Substitutions in a nanobody against an HMA domain

The target is an HMA domain-containing protein from Bacillales.

Target sequence: MAEATLHVTDANSAESIQALEGILKDLHGVERALVDTSDGEVKIQYDDTLVSQERIVITLQQHGFHLQ

Starting nanobody, numbered sequentially along the chain: EVQLVESGGGLVQPGRSLTLSCAASGFTSSSFIMTWYRQAPGKQRELVAFITDVITYYADSVKGRFTISRDNAKNSIYLQMNSLRPEDTALYYCAAIDWSYYTRGHDVHYWGQGTQVTVSS

Predicted complex (target, then binder):
């Protein structure tokens, strides 16, 4: 089980956070995602034998989220 | 067989530059996600940068200072590291991710052995 911390600058509303969480839950191997609404920090727990951190980043970018 | 061989690490003074290289064999690197990771003593391994055929990504801590690039003719990727700081001291790893099987299984990670970068006075 691995953990990644990503900063997603546009995870700043209930609507965008729900969308983000839905995208992450649909990724095979992502177990949990926690969003800090104050700074856009997203902590993701995932099985790195199933999904790579790189795929998580690319998937969010493809859905229009901006990472920093 | 997939092999990744890093080179270019060393001891340098703060503010100086290094170029790391990763030579791939046993696969075509342009069809994989190619990534640089680093691990400093006492810290978790962290993603530094990755490159695909369409995008590049950089961790916040290196953005503006490091540049990832690819030379398909040499089946290699590079990490140009400028304005090096002591906190960049780490073992730097090349990784390749075959993600062609994800929808029916999982991403497959391949790792290099790493090359040491030490930034100190």
């Amino acid at each position: 089980m691995a953990e990644a911390t990503l900063h997603v600058t546009d995870a700043n509303s209930a609507e965008s956070i729900q969308a983000l969480e839905g995208i992450l839950k649909d990724l095979h191997g992502v177990e949990r995602a926690l969003v800090d609404t104050s700074d856009g920090e997203v902590k993701i727990q995932y099985d790195d034998t199933l999904v790579s951190q790189e795929r998580i980043v690319i998937t969010l970018q493809q859905h229009g989220f901006h990472l920093q | 067989e997939v092999q990744l061989v890093e080179s270019g690490g060393g001891l340098v003074q703060p503010g100086r530059s290094l170029t790391l290289s990763c030579a791939a064999s046993g696969f075509t690197s342009s069809s994989f996600i190619m990534t640089w990771y680093r691990q400093a003593p006492g810290k978790q391994r962290e993603l530094v940068a990755f490159i695909t055929d369409v995008i590049t990504y950089y961790a916040d801590s290196v953005k503006g200072r490091f540049t990832i690039s690819r030379d398909n003719a040499k089946n290699s990727i590079y990490l140009q590291m400028n304005s090096l700081r002591p906190e960049d001291t780490a073992l730097y790893y090349c990784a390749a991710i075959d993600w062609s099987y994800y929808t029916r299984g999982h991403d497959v990670h391949y790792w290099g052995q790493g090359t040491q970068v030490t930034v100190s006075s």

All structures and binding changes here come from computer prediction, not measurement.

Problem: Binder Gly105, in CDR3, grazes target His28. What does Gly105 to Val do?

Solution: Predicted affinity falls sharply, so the starting design remains the template, the best design so far. No reliable binding pose emerges. The loop may need glycine's small size or backbone freedom.

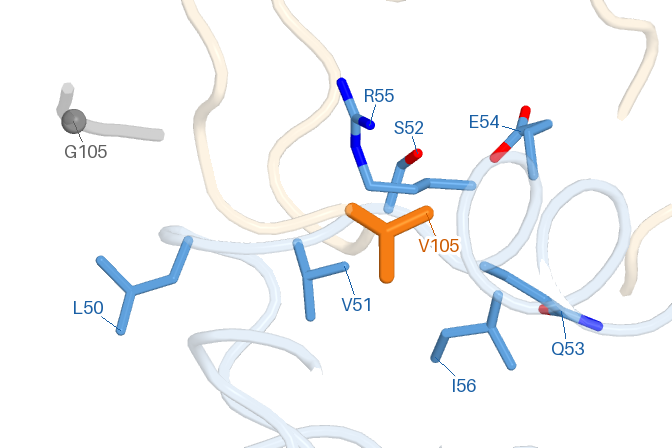
Gly105 to Val, overlaid on the earlier pose near target Leu50 through Ile56, with the old side chain gray, the new orange and the target blue. In every panel, a dashed line is a polar contact in that particular model; the description keeps to bonds found in a majority of the models.

Problem: Binder Val54, in CDR2, has no consistent target contact. What follows from Val54 to Glu?

Solution: Predicted affinity rises, and this mutant becomes the template. The glutamate also finds no lasting partner, so contacts do not explain the gain.

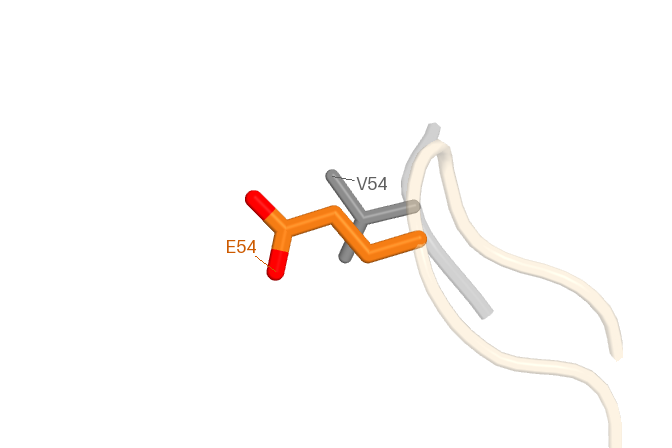
Binder Val54 to Glu, with no target residue nearby.

Problem: Binder Ile33 and Phe50 rest against target Glu54 and Ile58, and Phe50 also meets target Val57. How do Ile33 to Asn and Phe50 to His fare?

Solution: The pair is predicted to be strongly deleterious and is dropped. The binder's placement becomes uncertain, perhaps because polar side chains cover this helix's nonpolar patch poorly.

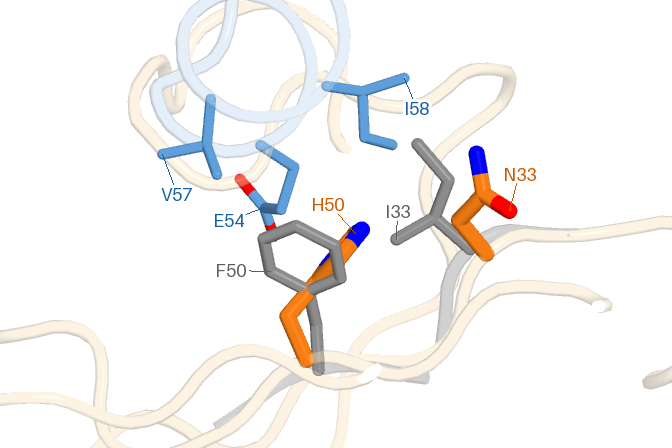
Ile33 to Asn and Phe50 to His, overlaid near target Glu54, Val57 and Ile58.

Problem: Binder Ile97 touches target Glu54, and His106 touches target Leu50. Binder Asp107 hydrogen-bonds to target Leu50 and Ser52 and forms a salt bridge with Arg55. What about Ile97 to Asn, His106 to Phe and Asp107 to Trp?

Solution: Predicted affinity is far lower, and the template stays. No convincing complex forms. Losing the aspartate's polar network is plausible as a cause, though these CDR3 substitutions are not separated.

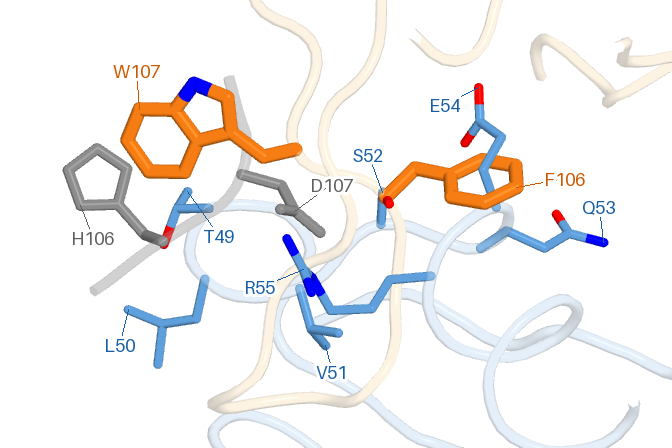
Asp107 to Trp and His106 to Phe, overlaid near target Leu50, Ser52 and Arg55.

Problem: Binder Thr103, in CDR3, lacks a regular target partner. What does Thr103 to Asp do?

Solution: It is predicted to be neutral and is not kept. Binder Asp60 gains contact with target Gln68, but Asp103 remains unengaged, which may be why its charge is tolerated.

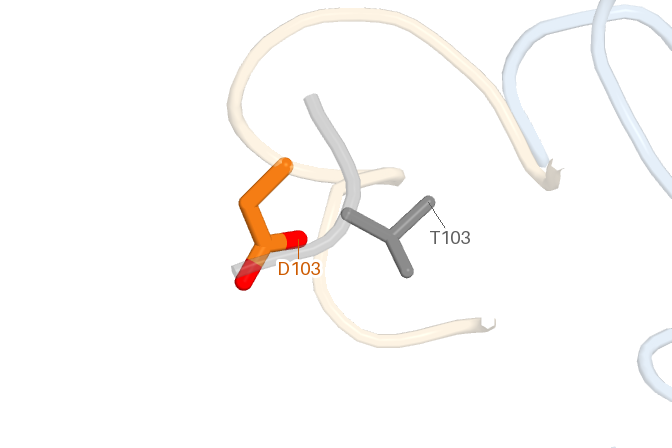
Thr103 to Asp, superimposed, with no target residue nearby.

Problem: Binder Trp99 lies against target Arg55 and Ile58, Asp107 bonds with target Leu50, Ser52 and Arg55, and His109 touches target Ser52 and hydrogen-bonds to Glu54. What follows from Trp99 to Gln, Asp107 to Gln and His109 to Glu?

Solution: Predicted affinity falls steeply, leaving the template unchanged. The pose is unresolved. Possibly the aromatic surface and salt bridge are missed, or Glu109 repels target Glu54.

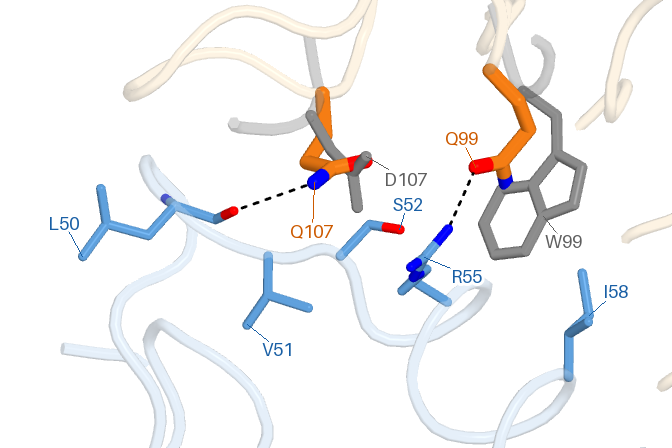
Asp107 to Gln and Trp99 to Gln, near target Ser52, Arg55 and Ile58.

Problem: Binder Asp107 pairs backbones with target Leu50 and engages Ser52 and Arg55. What does Asp107 to Tyr do alone?

Solution: Predicted affinity is much lower, and the mutant is discarded. This substitution suffices to unsettle the pose, suggesting that a bulky, neutral ring cannot replace a compact carboxylate beside the target's serine and arginine.

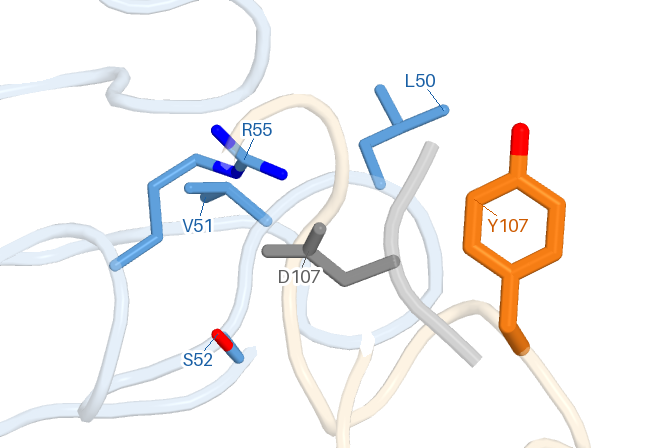
Asp107 to Tyr, overlaid near target Leu50, Ser52 and Arg55.

Problem: Binder Ile97 meets target Glu54, while Asp107 holds target Leu50, Ser52 and Arg55. How do Ile97 to Val and Asp107 to Gly fare?

Solution: Together they are predicted to be highly deleterious, so the template stands. No dependable pose appears. Glycine adds no bulk, so the missing carboxylate may matter in itself, although valine could contribute.

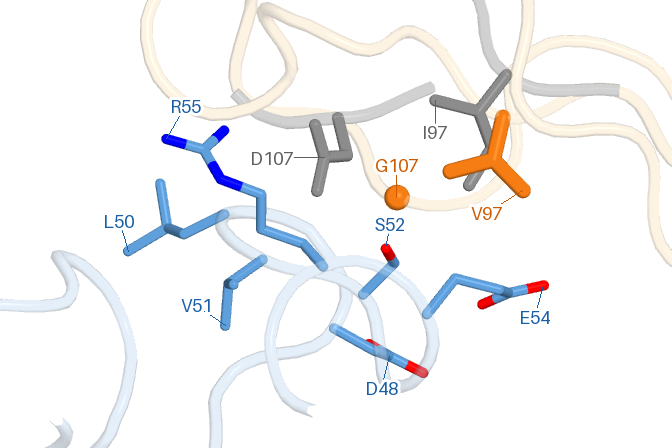
Asp107 to Gly and Ile97 to Val, near target Ser52, Glu54 and Arg55.

Problem: Binder Phe50, in CDR2, covers target Glu54, Val57 and Ile58. What about Phe50 to Arg?

Solution: Predicted affinity falls greatly, and phenylalanine stays. The mutant cannot be placed reliably. Arginine could in principle pair with the target's glutamate, but covering the neighboring nonpolar residues probably matters more.

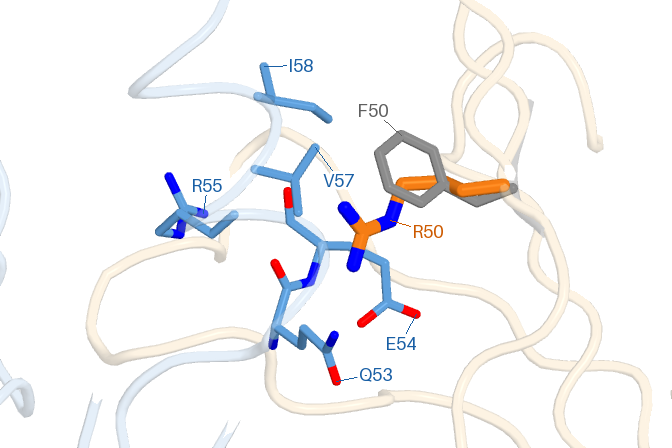
Phe50 to Arg, overlaid near target Glu54, Val57 and Ile58.

Problem: Binder Ile33 touches target Glu54 and Ile58, Thr35 hydrogen-bonds to that glutamate, and His106 meets target Leu50. What follows from Ile33 to Thr, Thr35 to Tyr and His106 to Glu?

Solution: The template is retained, as predicted affinity is far lower. The binding geometry is uncertain. Among several possible causes, tyrosine may be too long to reproduce threonine's hydrogen bond.

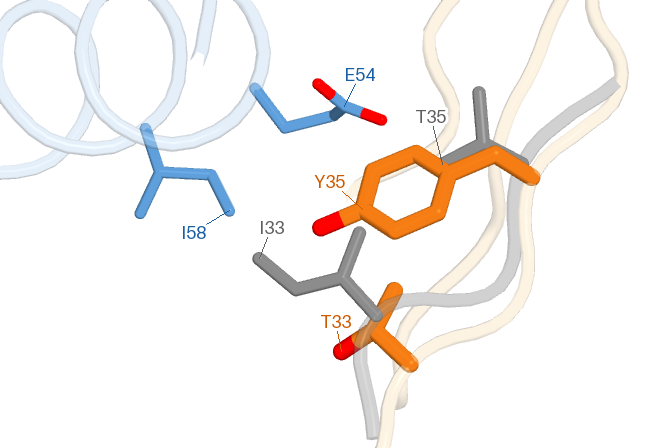
Thr35 to Tyr and Ile33 to Thr, overlaid near target Glu54 and Ile58.

Problem: In CDR2, binder Ile55 contacts target Ile58, and binder Tyr57 lies against target Val57 and Leu67. What do Ile55 to Val and Tyr57 to Arg do?

Solution: Predicted affinity falls sharply, and neither is kept. No clear pose remains. Trimming one side chain and charging the other may spoil the fit to this hydrophobic surface.

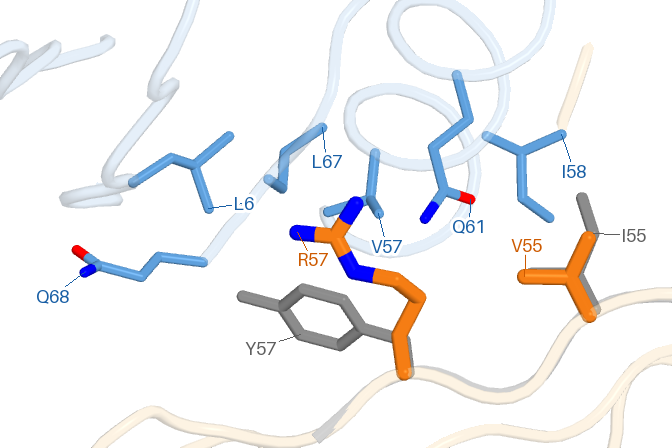
Tyr57 to Arg and Ile55 to Val, overlaid near target Val57, Ile58 and Leu67.

Problem: Binder Tyr102 and Arg104 have no persistent target contacts, while His106 touches target Leu50. How do Tyr102 to Ser, Arg104 to Tyr and His106 to Arg fare?

Solution: Predicted affinity is higher, and all three enter the template. Arg106 still meets target Leu50, and the other two remain unengaged. The contacts neither explain the gain nor single out a substitution.

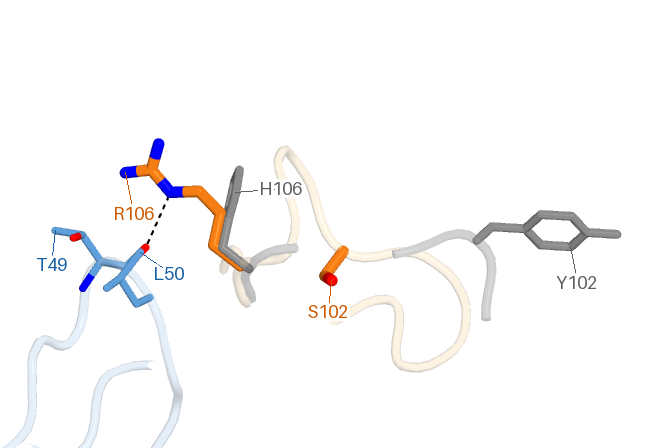
Tyr102 to Ser and His106 to Arg, superimposed, with target Thr49 and Leu50.

Problem: Binder Ile97 rests against target Glu54, and Tyr101 has no stable target partner. What about Ile97 to Leu with Tyr101 to Ser?

Solution: The pair is predicted to be beneficial and joins the template. Leu97 keeps the contact, Ser101 stays free, and binder Trp99 gains a backbone hydrogen bond to target Arg55. Either substitution might help CDR3 settle against the helix.

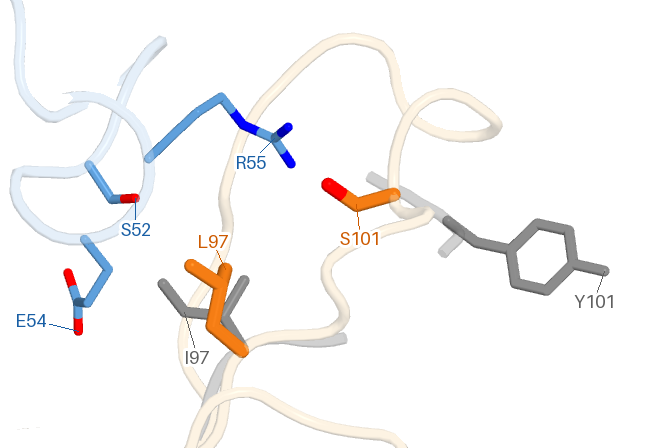
Ile97 to Leu and Tyr101 to Ser, with target Ser52, Glu54 and Arg55.

Problem: Binder Thr52 brushes target Ile58, Trp99 covers target Arg55 and Ile58, and Asp107 engages target Leu50 through Ser52 and Arg55. What follows from Thr52 to Leu, Trp99 to Gln and Asp107 to Tyr?

Solution: Predicted affinity is much lower, so the template holds. Leu52 remains marginal, and Gln99 keeps the backbone bond but loses the packing. Tyr107 hydrogen-bonds to the target backbone at Asp48, Val51 and Ser52, but the salt bridge disappears and binder Arg106 leaves target Leu50. The new bonds apparently cannot offset these losses.

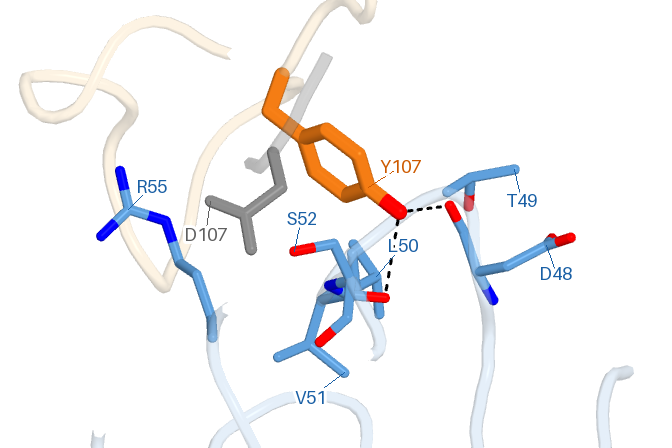
Asp107 to Tyr, near target Asp48 through Ser52 and Arg55.

Problem: Binder Thr35 hydrogen-bonds to target Glu54, which Leu97 also touches. What do Thr35 to Tyr and Leu97 to Ala do?

Solution: They are predicted to be severely deleterious and are set aside. No trustworthy pose results. Tyrosine may crowd the glutamate, while alanine may leave a gap beside it.

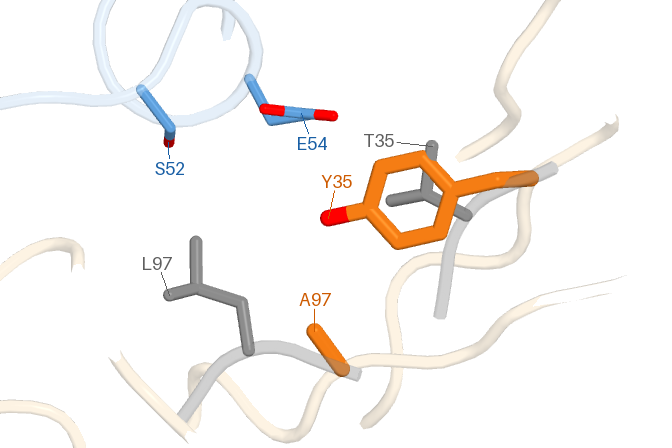
Thr35 to Tyr and Leu97 to Ala, near target Ser52 and Glu54.

Problem: In the current template, binder Arg106 leans on target Thr49 and Leu50. How does Arg106 to Lys fare?

Solution: Predicted affinity is essentially unchanged, and arginine stays. Lysine keeps only the Leu50 contact, suggesting that either long, basic side chain serves and that touching Thr49 adds little.

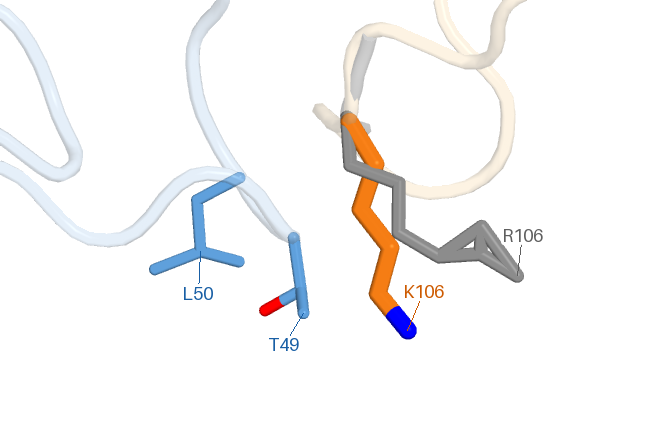
Arg106 to Lys, near target Thr49 and Leu50.

Problem: Binder Phe50 covers target Glu54, Val57 and Ile58, Leu97 touches that glutamate, and Trp99 meets target Arg55 and Ile58. What about Phe50 to His, Leu97 to Arg and Trp99 to Leu?

Solution: Predicted affinity falls steeply, and the mutant is dropped. Its placement is unreliable. The combination probably removes too much nonpolar packing from the helix, though no single substitution can be blamed.

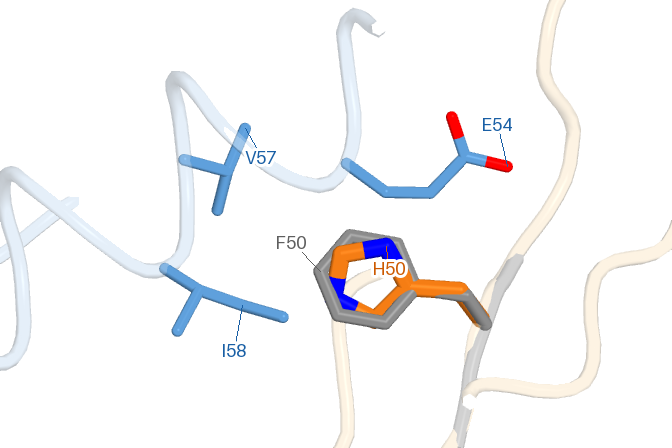
Phe50 to His, overlaid near target Glu54, Val57 and Ile58.

Problem: Binder Trp99 contacts target Arg55 and Ile58, Arg106 meets target Thr49 and Leu50, and Asp107 bonds with target Leu50, Ser52 and Arg55. What follows from Trp99 to Glu, Arg106 to Ile and Asp107 to Trp?

Solution: Predicted affinity is far lower, and the template stands. No credible pose emerges. An acid at binder position 99 seemingly cannot compensate for the side chains removed.

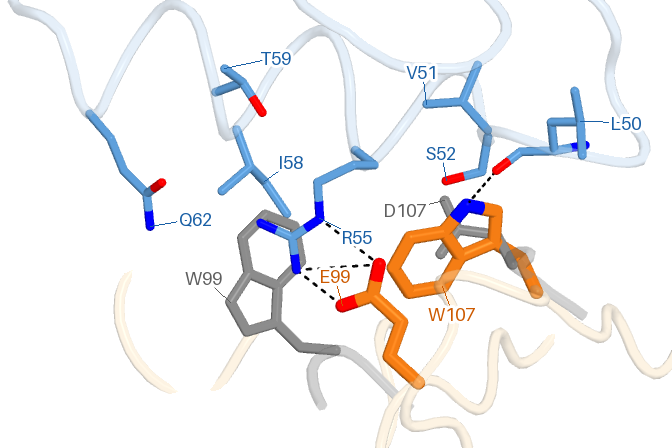
Asp107 to Trp and Trp99 to Glu, near target Ser52, Arg55 and Ile58.

The best design overall is: EVQLVESGGGLVQPGRSLTLSCAASGFTSSSFIMTWYRQAPGKQRELVAFITDEITYYADSVKGRFTISRDNAKNSIYLQMNSLRPEDTALYYCAALDWSSSTYGRDVHYWGQGTQVTVSS

It carries Val54 to Glu, Ile97 to Leu, Tyr101 to Ser, Tyr102 to Ser, Arg104 to Tyr and His106 to Arg. Its predicted affinity is far higher than the starting design's, with moderate confidence in the modelled interface.

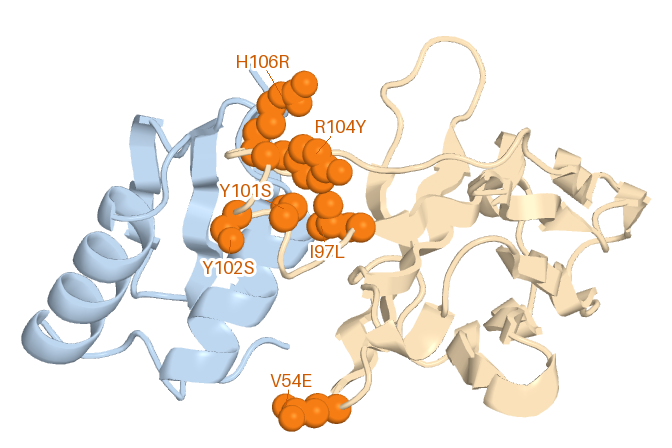
The final complex, with the target pale blue, the binder pale orange and substituted side chains as orange spheres.

The predictions favor a binder that covers the target helix around Glu54, Val57 and Ile58 and holds the preceding loop. Single substitutions best support a compact acid at binder position 107, facing target Ser52 and Arg55, a nonpolar ring at binder position 50, and glycine at 105.

Contacts and combined substitutions suggest keeping binder Ile33, Tyr57, Leu97 and Trp99 for hydrophobic packing. Binder Thr35, Tyr37 and His109 supply hydrogen bonds to target Glu54, and arginine or lysine suits binder position 106.

The predicted gains come from mutants that alter noncontacting positions while preserving the central contacts. The predictions disfavor replacing binder Asp107, putting polar or charged groups against the target's hydrophobic patch, and crowding its Glu54.